Nanobody replacements at the Psb28 interface

The nanobody covers a surface of Psb28, a photosystem II reaction center protein from Synechococcus elongatus, where a strand bearing both charged and nonpolar side chains lies beside a helix and the loop near the C-terminus. All structures here are computed, and each effect on binding is a judgement drawn from how a prediction rates the interface, not a measurement.

Target sequence: MSAAIQFTRGIDEPVVPDVRLTRSRDGQNGTATFYFDEPQALVGEVRQDITGMYLLDDEGELATREVKAKFINGQPAGLEAVYLMRSPEEWDRFMRFMQRYAEANGLGFTEA

Starting nanobody: EVQLVESGGGLVQPGGSLRLSCAASGFDIEYDINSWVRQAPGKGLEWIGRIYFNGSTEYNPSLKSLVTISRDNSKNTLYLQMNSLRAEDTATYYCATSPPFTPRPDRFDYWGQGTTVTVSS

A model of the two together, with the target as the first chain:
């Protein structure tokens, strides 16, 4: 198994997000912000109870509850999720997930 | 607050070389995909290439032998080295950025104002 993102445990989200990164100068803190446009969890035919965002790979699960719906004309249009990293070790673990996820979804770069 | 400022343009003779710079402020260029595009007078935009978050590069095949993209993270600056310049390389050159992980690296969050290169004898 490569890597997947879920908003309800057990249900893979097929929509691939944009992910923005920030990192403090000392490397002790980082933030990844995920932007999903019309994800299946939000706009799919089967309504999902969004409990958080779960990042799954061979090493296990990373999770956040900081998930917000975005609306356009009163209709749900997107999800924004924030994942915080509080150490260089958490940053490195997250980056291994992102590398695997990028490879699994054909994002065009997997190594320098 | 976020700015990209291109510089290094000017008049250059055919066969010459030029290095363009793109200074970023308000964000860290290290954590983005960074691209160069150009627009010749009266023409549409032409993608030159990009440097990915991990440092790998991708170029327009028609320009690959003539250009090199590099980045200096300590100076928060992106570079475009151009060699063997020809009249058809006359254009305004822009730098632009995209999220480091994205299915659409050709959709840009921020653009510079451009720097003009004129190749003429």
């Amino acid at each position: 198994m490569s890597a997947a993102i879920q908003f309800t445990r057990g249900i893979d989200e097929p929509v691939v997000p944009d992910v923005r990164l920030t990192r403090s100068r000392d490397g002790q803190n980082g933030t990844a912000t995920f932007y999903f446009d019309e994800p299946q969890a939000l706009v799919g035919e089967v309504r999902q109870d969004i409990t958080g965002m779960y990042l799954l790979d061979d090493e296990g699960e990373l999770a956040t509850r900081e998930v917000k719906a975005k609306f356009i004309n009163g209709q749900p249009a997107g999800l924004e999720a924030v994942y915080l990293m509080r150490s260089p070790e958490e940053w490195d673990r997250f980056m291994r997930f992102m590398q695997r996820y990028a490879e699994a979804n054909g994002l065009g770069f997997t190594e320098a | 607050e976020v700015q990209l400022v291109e510089s290094g343009g000017g008049l250059v003779q055919p066969g010459g070389s030029l290095r363009l710079s793109c200074a970023a402020s308000g964000f860290d260029i290290e954590y983005d995909i960074n691209s160069w595009v150009r627009q010749a007078p009266g023409k549409g935009l032409e993608w030159i290439g990009r440097i990915y978050f991990n440092g790998s590069t991708e170029y327009n095949p028609s320009l690959k032998s003539l250009v090199t993209i590099s980045r200096d993270n300590s100076k928060n600056t992106l570079y475009l080295q151009m060699n063997s310049l020809r009249a058809e390389d006359t254009a305004t050159y822009y730098c632009a950025t995209s999220p480091p992980f994205t299915p659409r690296p050709d959709r840009f969050d921020y653009w510079g104002q451009g720097t003009t290169v004129t190749v003429s004898s």

Numbering is sequential along each chain and follows no antibody scheme. In the starting binder's CDR3, P99 through P103 lie along the target's V16 to L21 stretch, while binder D109 forms a salt bridge with target R20. Binder Y31 in CDR1 and Y52, F53 and N54 in CDR2 make further contacts. Each trial is built on and compared with the template, meaning the best design so far.

Trial 1 makes the CDR2 replacement S56M, which is predicted to be harmless. Serine only grazes target F109, whereas the longer methionine rests against target F109 and E111. Binder N54 meanwhile loses its contact with F109, which may cancel the gain. The starting design remains the template.

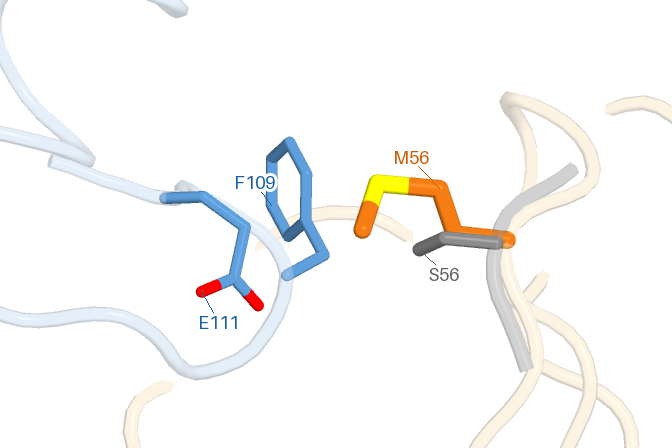
S56M beside target F109 and E111, with the old side chain in gray, the new one in orange and target residues in blue. These views use one predicted model apiece and draw its polar contacts as dashes; only those that persist from model to model count as bonds in the text.

Trial 2 combines I29L, S98N and P99L, and the predicted effect is strongly negative. Of the original residues, only P99 has steady contacts, with target D18 and R20. Losing its ring may loosen CDR3, but the variant has no reliable placement on the target, and the replacements cannot be judged separately. None is kept.

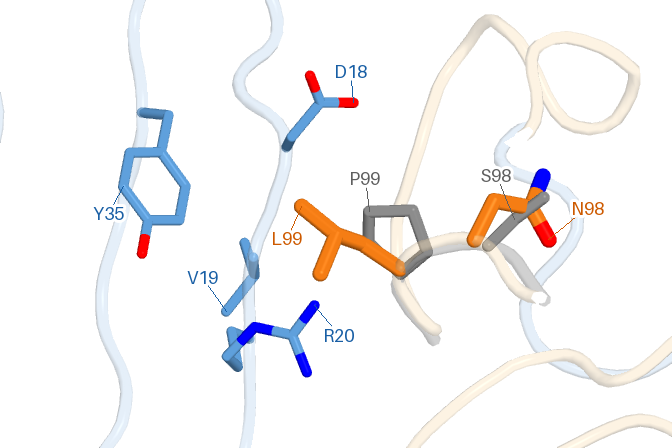
P99L and S98N with target D18, V19, R20 and Y35.

In trial 3, Y31V, Y52V and S98E are predicted to weaken binding greatly. In the template, Y31 lies against target R23 and W91, and Y52 against target F109. Short valines may fail to reach those surfaces, and the glutamate adds a charge at the base of CDR3. The modelled complex is too uncertain to show which matters, and the template stands.

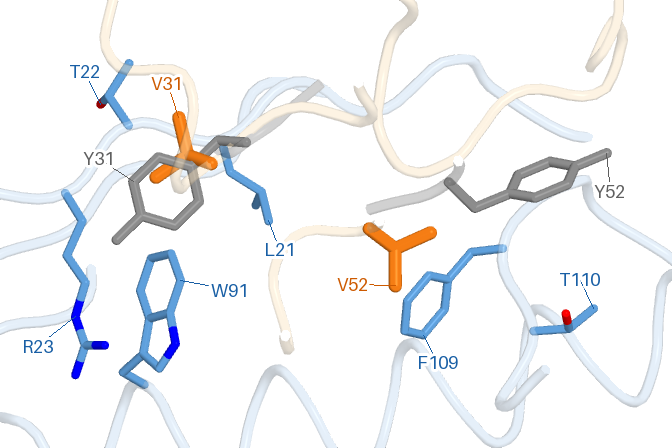
Y31V and Y52V near target L21, R23, W91 and F109.

With Y31F, N54G and P100F in trial 4, the modelled interaction gets stronger. P100 touches target V19 and L21; F100 also reaches target M95, M98 and F109 and makes a backbone hydrogen bond with V19. Unlike proline, phenylalanine has a backbone NH to offer, as well as a broad ring suited to this nonpolar pocket. Binder F101 gives up target L21, M95 and F109 and picks up target V16, Y101 and L107.

Binder F31 adds target L21 to the tyrosine's contacts, while G54 loses the asparagine's contact with target F109 and just brushes T110. Position 100 looks the likeliest source of the gain, though this trial does not isolate it. All three replacements enter the template.

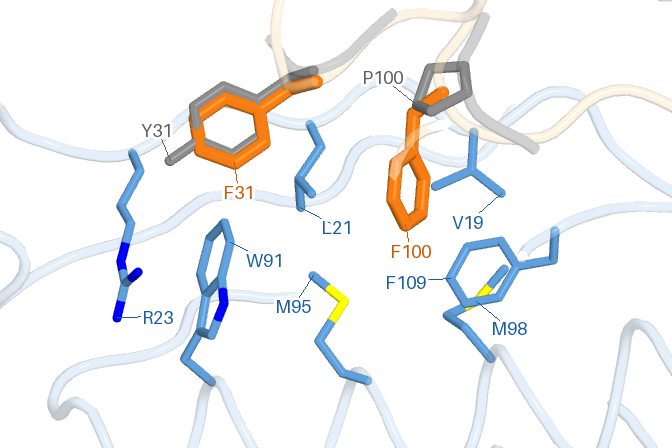
P100F and Y31F among target V19, L21, R23, W91, M95, M98 and F109.

Trial 5 introduces D32S in CDR1, which is predicted to be slightly helpful. Neither side chain has a steady contact with the target. Binder F101 regains target F109, but the contacts do not explain how removing the charge helps. S32 is carried forward.

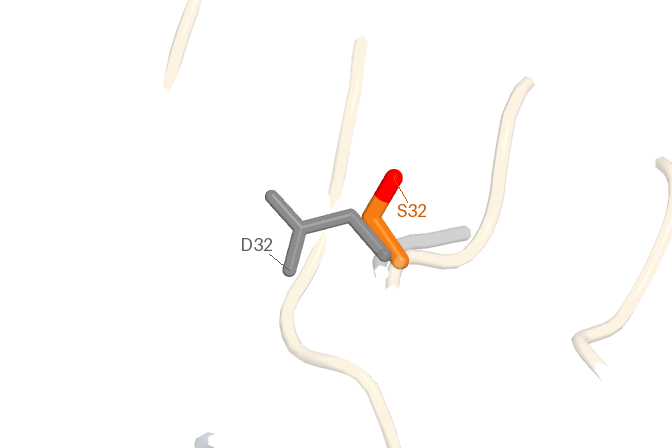
D32S, with no target residue close enough to be drawn.

Trial 6 pairs F31Y with P103R, and predicted binding is about unchanged. Either ring at binder position 31 meets target L21, R23 and W91, so the hydroxyl seems to matter little. R103 keeps proline's contact with target V16 and adds L107, while binder F101 loses target F109. The template retains F31 and P103.

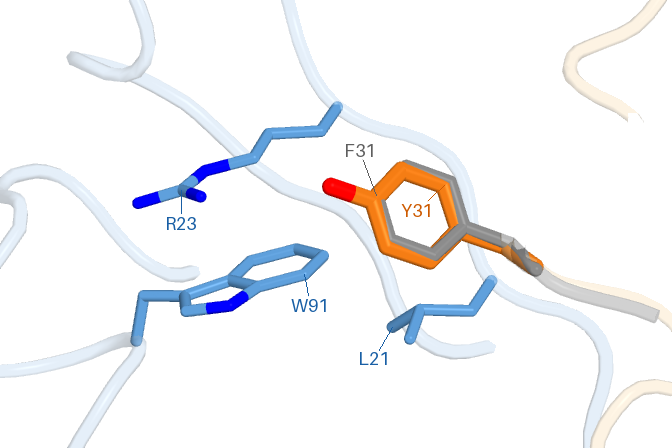
F31Y against target L21, R23 and W91.

Trial 7 makes F100L, F101I and T102R, a set predicted to be very harmful. The template's phenylalanines fill the space between the target's strand and helix, and T102 hydrogen-bonds to target D18. Shrinking both while lengthening their neighbour may undo that fit, although no dependable structure emerges to confirm it. The set is dropped.

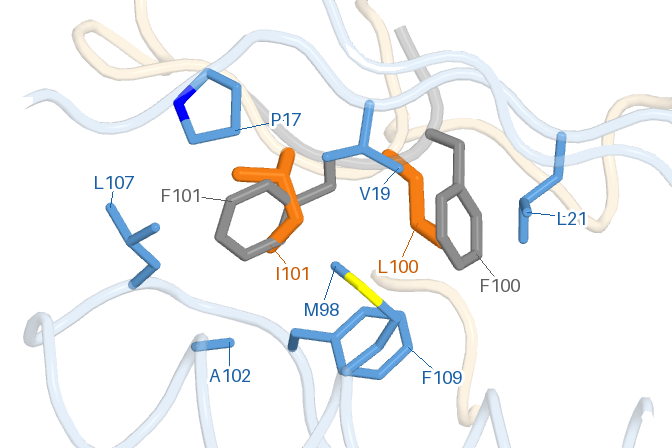
F101I and F100L with target V19, L21, M98, L107 and F109.

In trial 8, F53M and F101L are predicted to be harmless. M53 touches target M95 and F109 as the ring does. L101 keeps the backbone hydrogen bond to target V19 and much of the nonpolar packing, suggesting that neither position needs to be aromatic. Binder R107 gains a salt bridge with target D18, while binder F100 loses target M95. The template is unchanged.

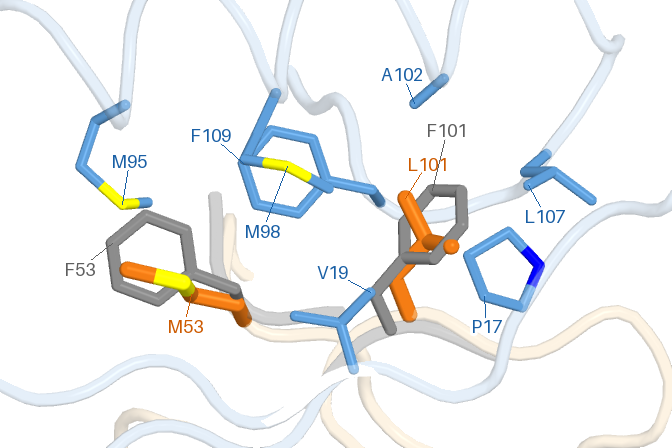
F101L and F53M near target V19, M95, M98, A102 and F109.

Trial 9 brings together F53M, P99T and F100Y, and the modelled interaction gets much weaker. The new contacts cannot be assigned with confidence. Since M53 is tolerated in trial 8, suspicion falls on losing the proline beside target D18 and R20, or on putting a hydroxyl into the nonpolar pocket around target M95 and M98. Nothing is carried forward.

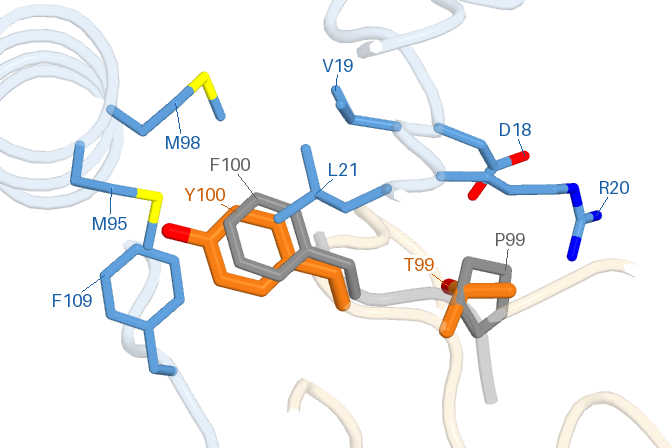
F100Y and P99T beside target D18, R20, L21, M95 and M98.

For F101M and T102M in trial 10, the predicted effect is strongly negative. Methionine could plausibly mimic some of the packing of binder F101, but at position 102 it lacks the hydroxyl that threonine can offer target D18. With no trustworthy placement of the variant, that explanation is an inference. The template stays.

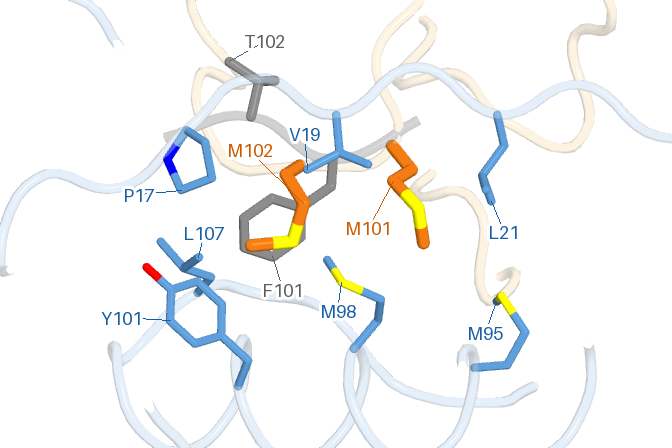
F101M and T102M with target P17, V19, M98, Y101 and L107.

Trial 11 tests S56N, P99Q and F100I, which are predicted to weaken binding greatly. I100 still touches target L21 and F109 but loses M95, M98 and the backbone bond to V19. Q99 only skims the strand that proline rests on, and binder D109 loses its salt bridge with target R20. New hydrogen bonds from binder N56 and G54 to target T110, and a salt bridge from binder R107 to target D18, apparently cannot compensate. The variant is set aside.

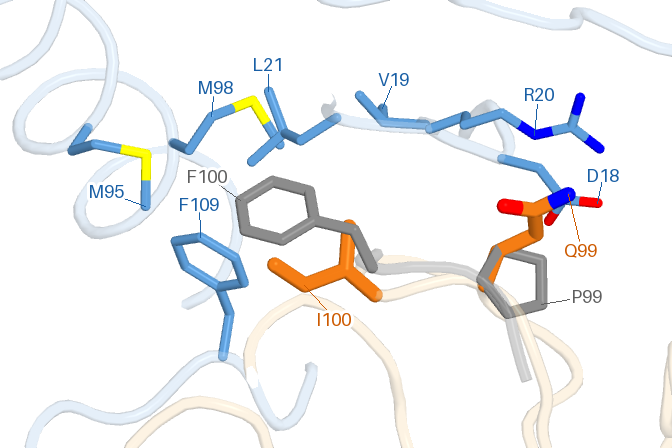
F100I and P99Q near target D18, V19, R20, L21 and F109.

In trial 12, Y52W, P99L and F100G are predicted to be very harmful. Glycine leaves no side chain for the pocket that binder F100 fills and, together with the loss of P99, probably makes CDR3 more flexible. Tryptophan adds bulk where Y52 meets target G108. The prediction settles on no clear arrangement, and the template holds.

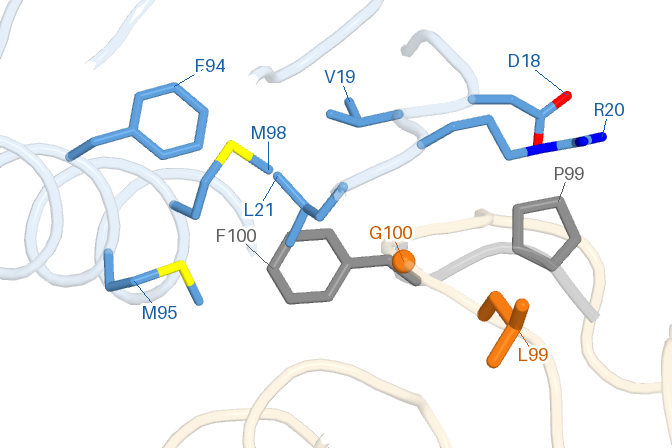
F100G and P99L with target D18, R20, L21, M95 and M98.

Trial 13 pairs S56W with T102K, and the modelled interaction gets far weaker. Binder S56 is only loosely in touch with the target, whereas T102 hydrogen-bonds to target D18. Lysine complements that aspartate in charge but may be too long for the site. The tryptophan could also be responsible, as there is no reliable structure to inspect. Neither is kept.

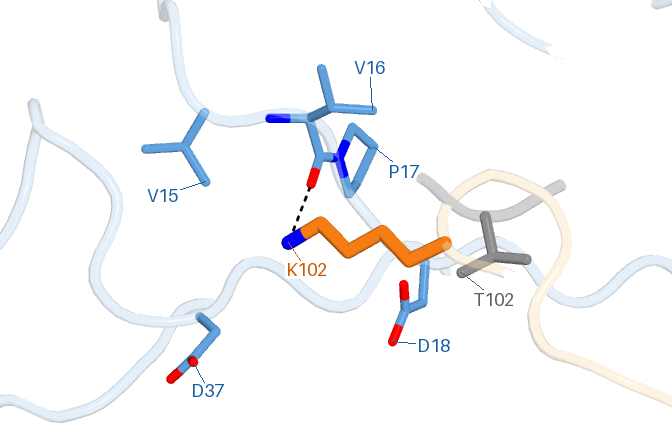
T102K near target V16, P17, D18 and D37.

Trial 14 makes the single reversion F100P, which is predicted to weaken binding. Proline lies against target V19, R20 and L21 but loses the backbone bond to V19 and no longer reaches M95, M98 or F109. Binder F101 also lets go of target V16 and Y101. Because the replacement stands alone, it supports a real contribution from F100 in trial 4. The template keeps phenylalanine.

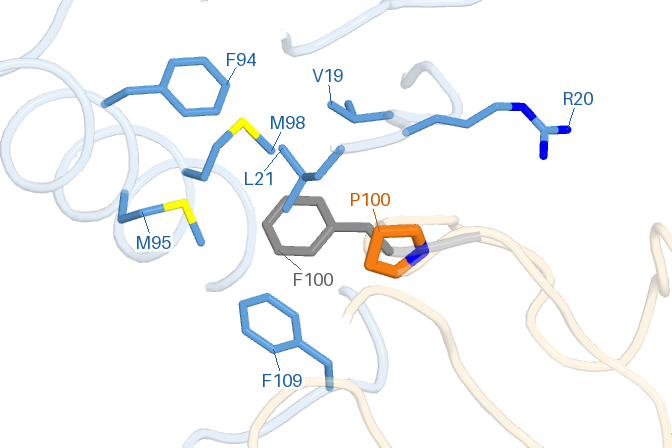
F100P among target V19, R20, L21, M95, M98 and F109.

With Y52H and F100W in trial 15, the predicted effect is neutral. W100 preserves phenylalanine's contacts and extends to target F94, so the pocket appears to have room for a larger ring. H52 exchanges tyrosine's packing against target G108 for a hydrogen bond to its backbone, and binder G54 gains a backbone bond with target T110. The added contacts bring no clear advantage, and the template stays.

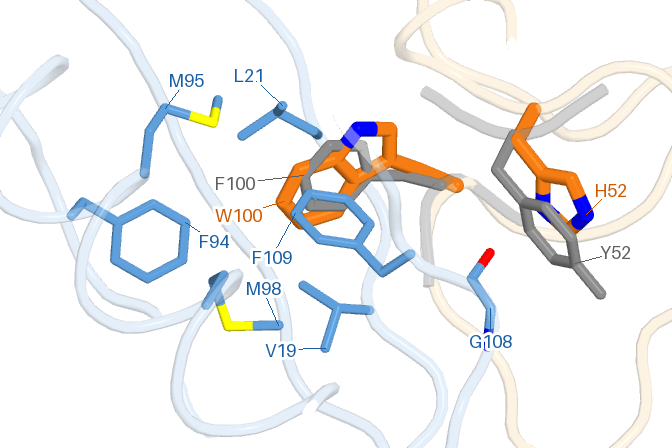
F100W and Y52H with target V19, F94, M98, G108 and F109.

Trial 16 makes T102N alone, and it is predicted to be very harmful. Threonine's hydrogen bond to target D18 disappears, leaving asparagine in only glancing contact with target P17 and D18. Binder F31 and Y52 lose target L21 and G108, respectively, and a new salt bridge from binder R107 to D18 does not rescue the design. Polarity alone seems insufficient here; the placement of threonine's hydroxyl probably matters. T102 is retained.

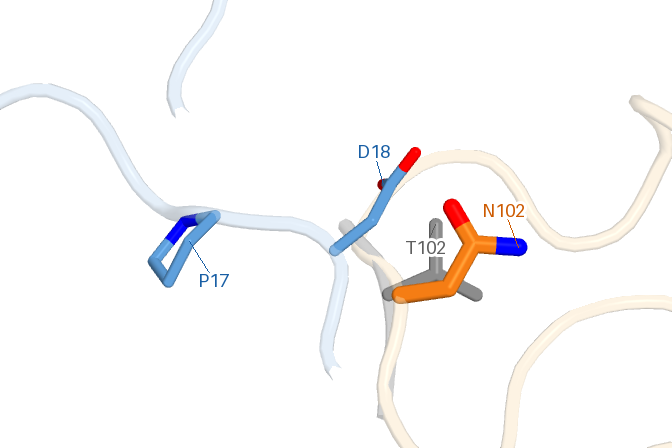
T102N beside target P17 and D18.

In trial 17, S56M and F101I are predicted to strengthen binding slightly. M56 settles against target G108 and E111, on a loop that serine hardly reaches. I101 covers less of the target than phenylalanine but keeps V19, M98, F109 and the backbone bond. S56M alone is neutral on an earlier template and F101I is not isolated, so the credit cannot be divided. Both join the template.

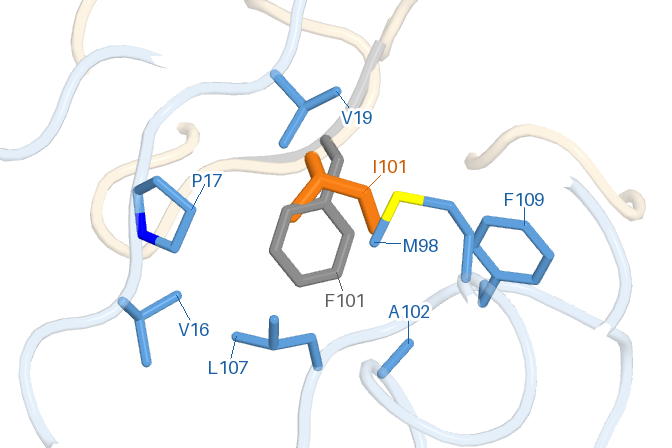
F101I among target V16, V19, M98, A102, L107 and F109.

Trial 18 introduces P103V, and the modelled interaction gets much weaker. Proline sits against target V16, whereas valine meets target G108 in a shifted binding position. Binder Y52 and M56 lose G108, and binder G54 loses a backbone bond with target F109. Arginine keeps the V16 contact and is tolerated in trial 6, so the trouble may lie in losing that contact or in valine's branched shape. The template keeps P103.

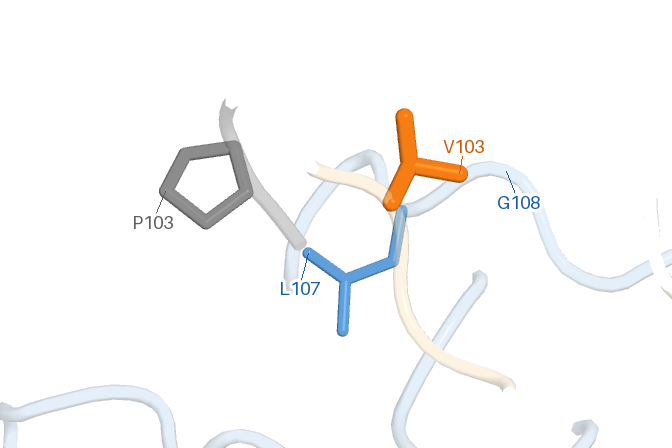
P103V near target L107 and G108, with the old binder laid onto the new pose.

Trial 19 combines Y52E, P99N and P103R, and the predicted effect is strongly negative. Glutamate puts a charge where tyrosine lies against target G108 and F109, and asparagine replaces the proline beside target D18 and R20. These seem likelier causes than the previously tolerated R103, but the complex is too uncertain to tell. None is adopted.

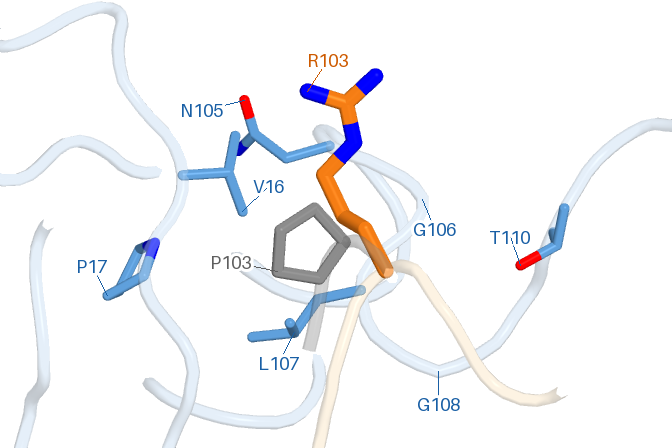
P103R with target V16, P17, L107 and G108.

The best design overall is the template from trial 17, carrying Y31F, D32S, N54G, S56M, P100F and F101I. It is predicted to bind far better than the starting nanobody, and its interface is modelled with confidence.

Final nanobody: EVQLVESGGGLVQPGGSLRLSCAASGFDIEFSINSWVRQAPGKGLEWIGRIYFGGMTEYNPSLKSLVTISRDNSKNTLYLQMNSLRAEDTATYYCATSPFITPRPDRFDYWGQGTTVTVSS

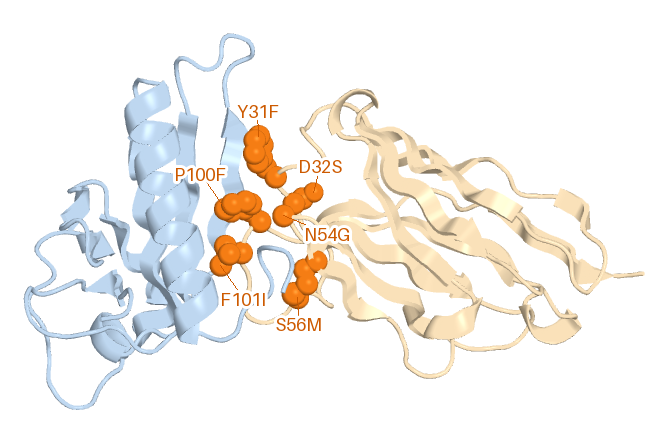
The whole final complex, with the target pale blue, the binder pale orange and the side chains that differ from the start as orange spheres.

The predictions favor a CDR3 that pairs its backbone with target V19 at binder positions 100 and 101 while filling the nonpolar space beside the strand. Position 100 does best with a large hydrophobic ring reaching target M95, M98 and F109, either phenylalanine or, in the combination tried, tryptophan. Position 101 accepts isoleucine, leucine or phenylalanine. Around them, the favored designs keep P99 against the strand, T102 bonded to target D18, a contact from position 103 to target V16, and binder D109 paired with target R20. At the edges, they have an aromatic residue at 31 against target W91, a ring at 52, a nonpolar side chain at 53, and room for G54 and M56 along the target's C-terminal loop.

The clearest things to avoid in the binder are proline at 100, asparagine at 102 and valine at 103, each predicted to be harmful alone. Every variant that replaces P99 or T102 fares far worse, as do those with valine or glutamate at 52, although the evidence for positions 99 and 52 comes only from combined replacements.